# Side-chain changes in a minibinder against nuclear transport factor 2

Target, nuclear transport factor 2 from *Blepharisma stoltei*: MADINTLGLQFAQFYYNGFQTNRESLRVLFNADSMLTFESDQFKGADAIIGKFHSLTAQSIVHHILTLDVQPSTTPGSMIILITGQLQMDQDAPLKFSQVFHLIPSGGSYICTNILFRLNLG

Starting design, a 68-residue minibinder: SEKEKHLEDFKNLVKAMARFMVKEAKSKEEAREILERSREQFEENLEDPDFLEVAQEALDEVLEELNQ

The predicted pose of the binder on its target:
């Protein structure tokens, strides 16, 4: 039985597996108003967001989730997801990261309206 | 394969999302409307036919559960 925490985990698993194997497939999550903050850079709309994902030059990026927190947000069915974890690019030493997603229902599915990604360097 | 695992992850996500929204629906009629809107949105927006197929399968499975 899915609850909000299970849904958040399944979303994260889909997102990171897609990021690792087929970044174009993540386009289904975004619309013209979706926004990404990737480190200090900002991107708006599905084309710009997916374009940023394709611009990353590492041959392999693997995410490991260490913590996951999910809260309902203001619209019924919507949620905020906070993830901390480690990512490994190619054979480099793992880096710690934080990532936030905001999901809203849209026509019976979910759209990710906001994504923030930050390496935890300090 | 990696694609097959990714498709299964997607199918499971769609089922979890659909079940959650159906659980929050106020009636079976509203639940059916939610599932049909989801199907329409996937048909309109998913370009990859394999992803569309597994999304439709997931929605059909949840609809079947609702009708029990």

The target site combines a helical surface, including L7, Q10, F11, F14, N17, S25 and V28, with the G107–G108 loop and the strand residues S109 and Y110. All structures and binding effects described here are computed, not measured. The starting design, which is the first working design, has no reliably predicted placement on the target.

## Round 1: E2P

E2P puts proline near the start of binder helix 1, where glutamate has no assignable contacts. It is expected to make little difference and is not kept. The binder's placement remains uncertain.

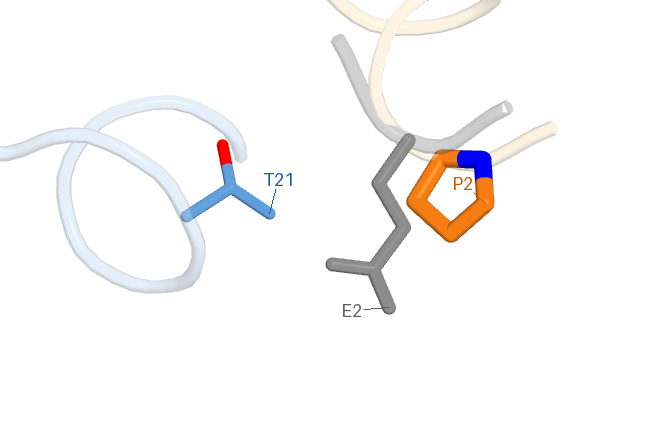
E2P with target T21; close-ups show the old side chain in gray, the new one in orange and target residues in blue. Here and below, any dashes link polar atoms that lie close in one sampled model; a bond that most other predictions lack is treated as absent in the text.

## Round 2: D9S and M17V

D9S removes a charge and M17V shortens a side chain, both at helix 1 positions without established contacts. The pair is expected to help and enters the working design.

The binder now has a defined placement. Its S9 lies against target F14 and hydrogen-bonds to N17, while its V17 meets target G108, S109 and Y110. Losing a charge beside an aromatic ring may be favorable, but neither mutation is tested alone.

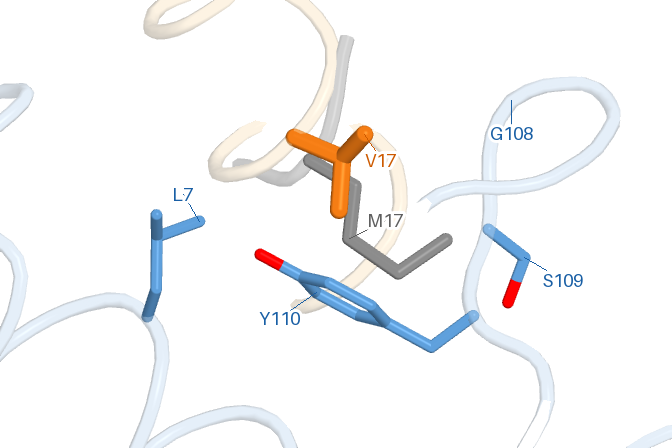
M17V with target L7, G108, S109 and Y110.

## Round 3: L13I and Q41E

L13I alters a helix 1 leucine resting on target Q10, F11 and F14. Q41E alters a helix 2 glutamine that touches target G107 and hydrogen-bonds to its backbone. Together they are expected to hurt greatly and are dropped.

The binder can no longer be placed reliably. Isoleucine's branching near the backbone may fit poorly, or glutamate may fail to replace glutamine as a hydrogen-bond donor.

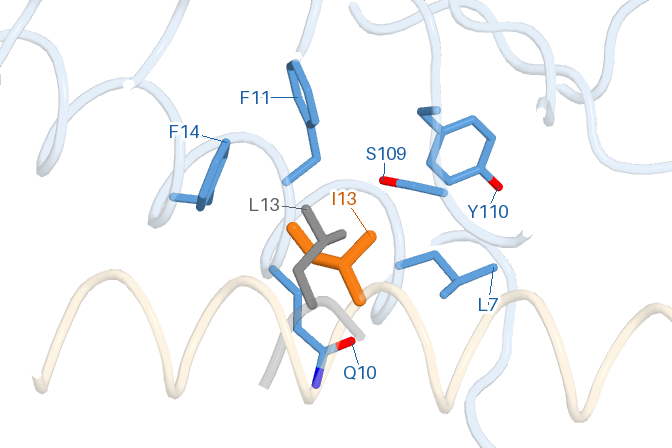
L13I with target residues including Q10, F11 and F14.

## Round 4: L13I and M21R

L13I again changes the contact with target Q10, F11 and F14, now alongside M21R, at a helix 1 methionine that grazes target G108. This pair is also expected to hurt badly, so the working design stands.

Placement is again uncertain. The shared L13I is the natural suspect, although each partner mutation could be harmful itself.

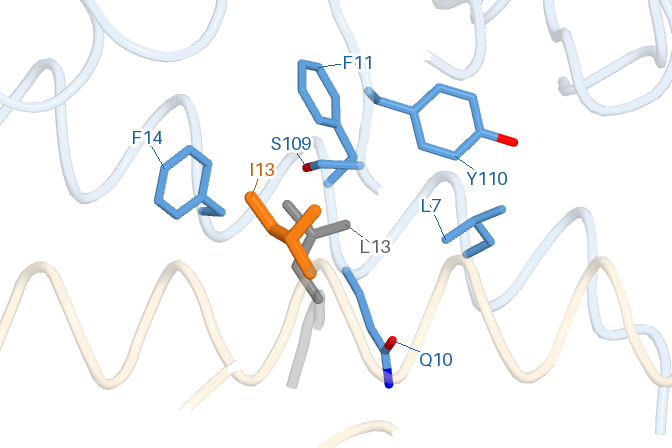
L13I with target L7, Q10, F11, F14, S109 and Y110.

## Round 5: S9K and A16L

S9K and A16L enlarge two helix 1 residues: the serine contacts target F14 and N17, and the alanine contacts target Q10. The combination is expected to hurt severely and is discarded.

No dependable placement remains. Either larger side chain might crowd the target helix.

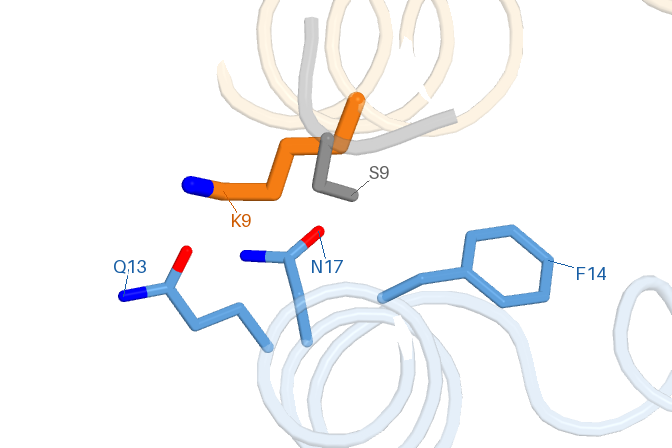
S9K with target Q13, F14 and N17.

## Round 6: S9V

S9V alone replaces the serine that touches target F14 and hydrogen-bonds to N17. It is expected to hurt, and serine stays.

Valine contacts target Q13 and F14, but its side chain cannot hydrogen-bond. Binder H6 also loses its bond to the backbone of target G18. These polar losses may outweigh new packing elsewhere against target P105, G107 and S109.

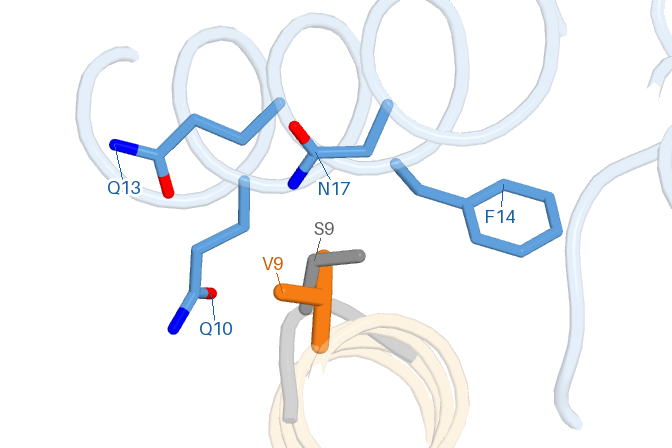
S9V with target Q10, Q13, F14 and N17.

## Round 7: F51M

In helix 3, F51M replaces a ring that only brushes target F14 and S25. The mutation is expected to help and is carried forward.

Methionine settles against both residues, perhaps because its flexible chain fits where a rigid ring cannot. Binder F42 also gains contact with target S109, and binder L46 with target V28.

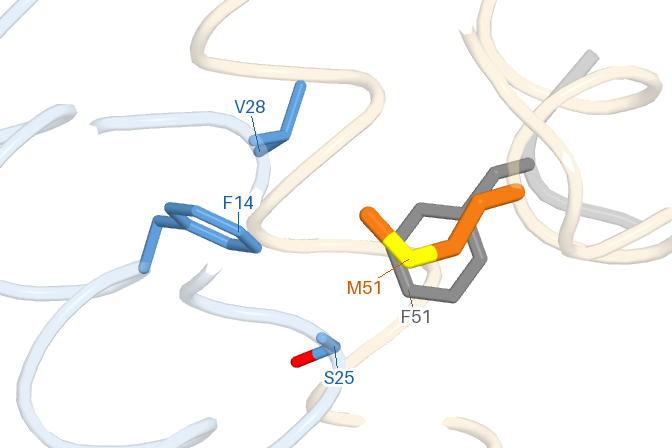
F51M with target F14, S25 and V28.

## Round 8: K23M and Q41V

K23M changes a helix 1 lysine with no consistent target contact, and Q41V changes the glutamine bonded to the backbone of target G107. Expected to hurt greatly, the pair is set aside.

Binder M23 reaches target M1 and A2, while binder V41 touches target G107 without the hydrogen bond. That loss, valine's low helix propensity or the removal of lysine's charge could each contribute.

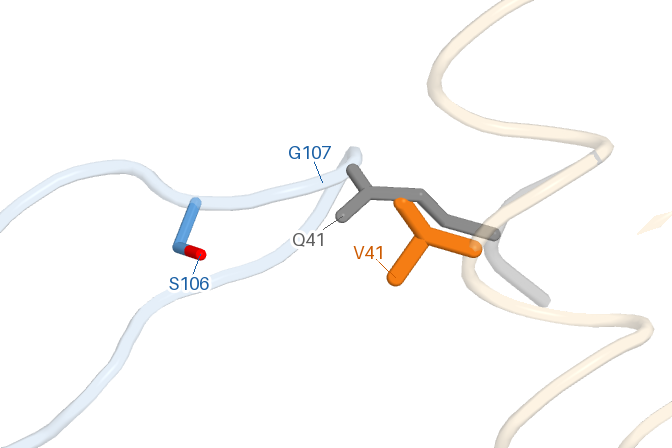
Q41V with target S106 and G107.

## Round 9: V17M and N45K

V17M restores methionine where valine contacts target G108, S109 and Y110. N45K changes a helix 2 residue with no stable target partner. The pair is expected to help substantially, and both join the working design.

Binder M17 bridges target L7 and Y110, while binder K45 makes no lasting contact. Binder A16 gains target L7, and binder M21 and S38 gain target G108. Meanwhile, binder Q41 loses its bond to target G107, and binder F42 leaves target G108 and S109. Methionine's longer hydrophobic reach plausibly explains the gain, which would suggest that D9S drives round 2, but neither round separates its mutations.

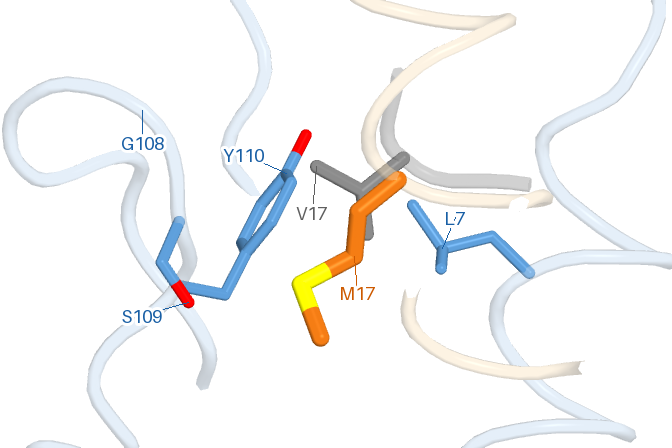
V17M with target L7, G108, S109 and Y110.

## Round 10: Q41F

Q41F replaces a glutamine that now touches target G107 and hydrogen-bonds to the backbone of G108. This is expected to help, and the working design takes it up.

The ring spans target V28, G107 and S109, and binder F42 also reaches V28. Broader nonpolar packing appears to more than repay the lost hydrogen bond, something the smaller valine or charged glutamate may be unable to do.

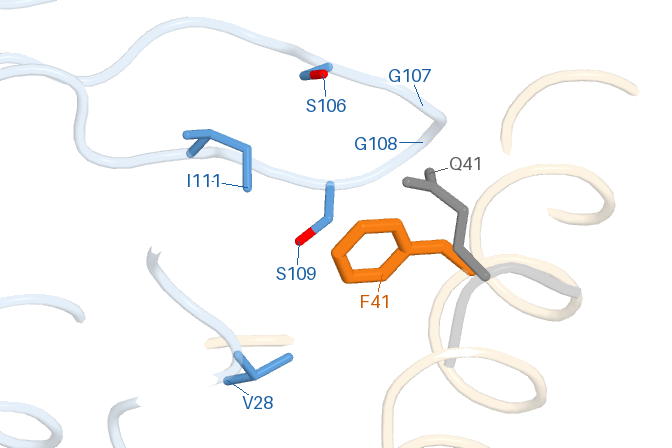
Q41F with target residues including V28, G107 and S109.

## Round 11: F10Q

F10Q substitutes a polar amide for the helix 1 ring lying against target F14. It is expected to hurt markedly and is rejected.

Glutamine still touches target F14, but binder F20, F41 and F42 lose contact with target G77, G107 and V28, respectively. The aromatic pairing may therefore help seat the whole binder.

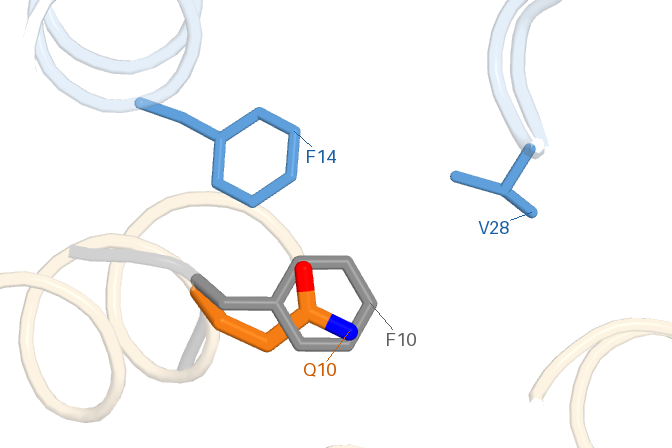
F10Q with target F14 and V28.

## Round 12: E2S

E2S shortens the helix 1 glutamate that rests against target T21. No appreciable effect is expected, and glutamate is retained.

Serine only skims target T21, while binder H6 gains that contact and binder R19 meets target A2. These shifts at the edge of the interface may offset one another.

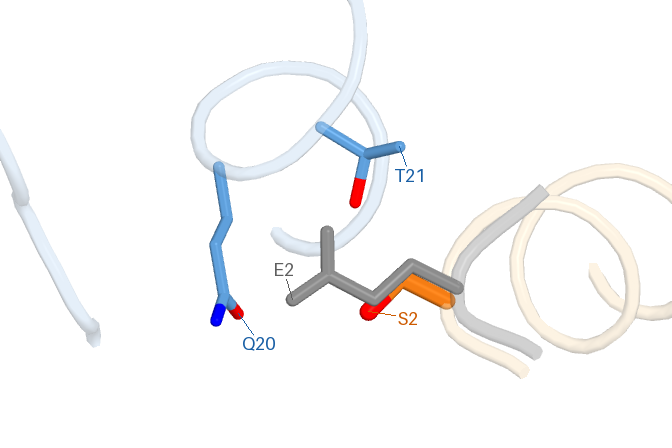
E2S with target Q20 and T21.

## Round 13: A31G

A31G removes a helix 2 methyl group that has no regular contact with the target. It is expected neither to help nor to hurt and is not adopted.

Glycine likewise has no target partner. Binder K45 gains contact with target V28 and a hydrogen bond to the backbone of target F30, without evident net benefit.

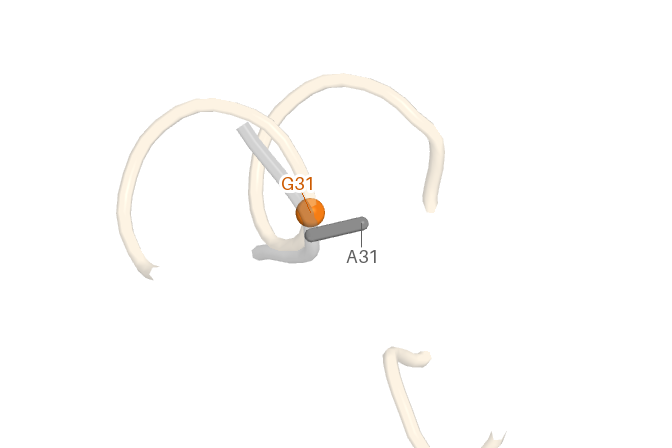
A31G, with no target residue near enough to draw.

## Round 14: F42L

F42L trims the helix 2 side chain that sits against target V28. The change is expected to hurt, so phenylalanine remains.

Leucine makes only glancing contact with target V28 and S109. Despite some gains elsewhere, binder F41 loses target V28, and binder S38 no longer packs against target G108. The larger ring probably supports this stretch of the interface.

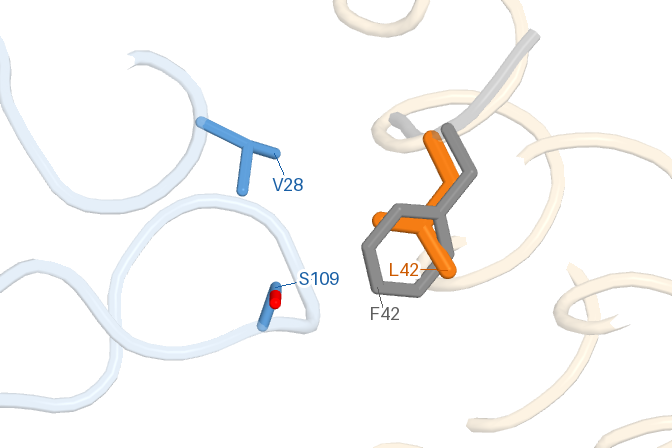
F42L with target V28 and S109.

## Round 15: E24M and S38A

E24M changes a helix 1 glutamate without persistent target contacts. S38A alters a helix 2 serine that touches target G108 and hydrogen-bonds to its backbone. The two are expected to hurt greatly, and neither is kept.

The binder's placement becomes uncertain. Alanine lacks the hydroxyl for that bond, but its effect cannot be separated from that of E24M.

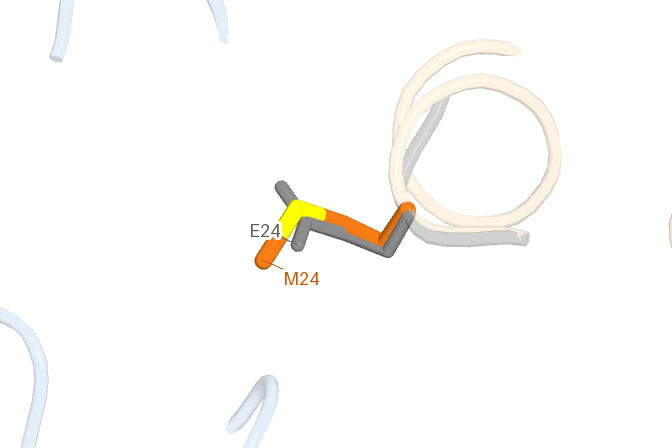
E24M, with the variant overlaid on the earlier design's pose and no target residue near enough to draw.

## Round 16: E24M and A31G

E24M and A31G combine changes at two positions without sustained target contact. The pair is expected to hurt severely, leaving the working design unchanged.

Neither new residue engages the target, although binder S38 loses its packing against target G108. Because A31G alone is neutral, the cost appears to come from E24M or from the combination. The contacts do not explain its size.

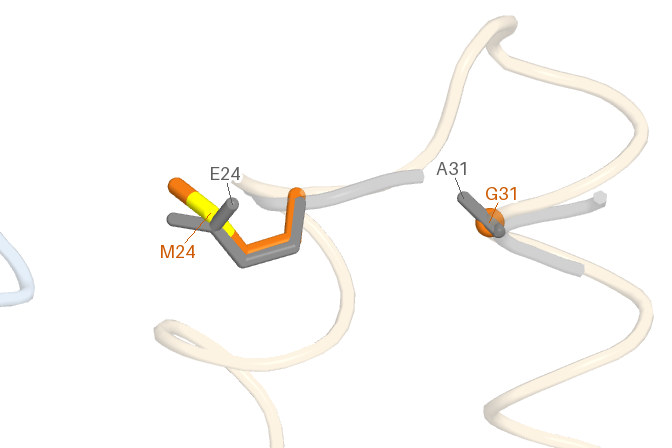
E24M and A31G, with no target residue near enough to draw.

## Final design and target preferences

The best design comes from round 10: SEKEKHLESFKNLVKAMARFMVKEAKSKEEAREILERSREFFEEKLEDPDMLEVAQEALDEVLEELNQ

It carries D9S, Q41F, N45K and F51M, with position 17 back at methionine. It is predicted to be far better than the start, with a confidently modelled interface.

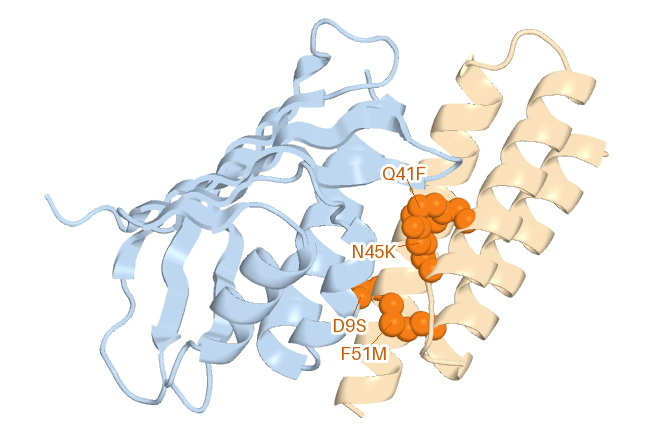
The final complex, with the target in pale blue, the binder in pale orange and side chains that differ from the start as orange spheres.

The predictions favor a largely hydrophobic face on binder helix 1. An aromatic F10 meets target F14, leucine at position 13 fits against target Q10, F11 and F14, and binder A16, M17 and F20 gather around target L7. Polar residues flank this face: small S9 sits beside target F14, H6 hydrogen-bonds to target S25, and K23 forms a salt bridge with target D3.

On binder helix 2, they favor aromatic rings at positions 41 and 42 against target V28, with binder S38 bonding to the backbone of target G108. On helix 3, flexible methionine at position 51 suits target F14 and S25 better than phenylalanine.

The predictions disfavor S9V, F10Q and F42L individually. L13I and E24M also look best avoided, though that evidence comes only from paired mutations, as does the weaker case against S9K, A16L, M21R, K23M, S38A, Q41E and Q41V.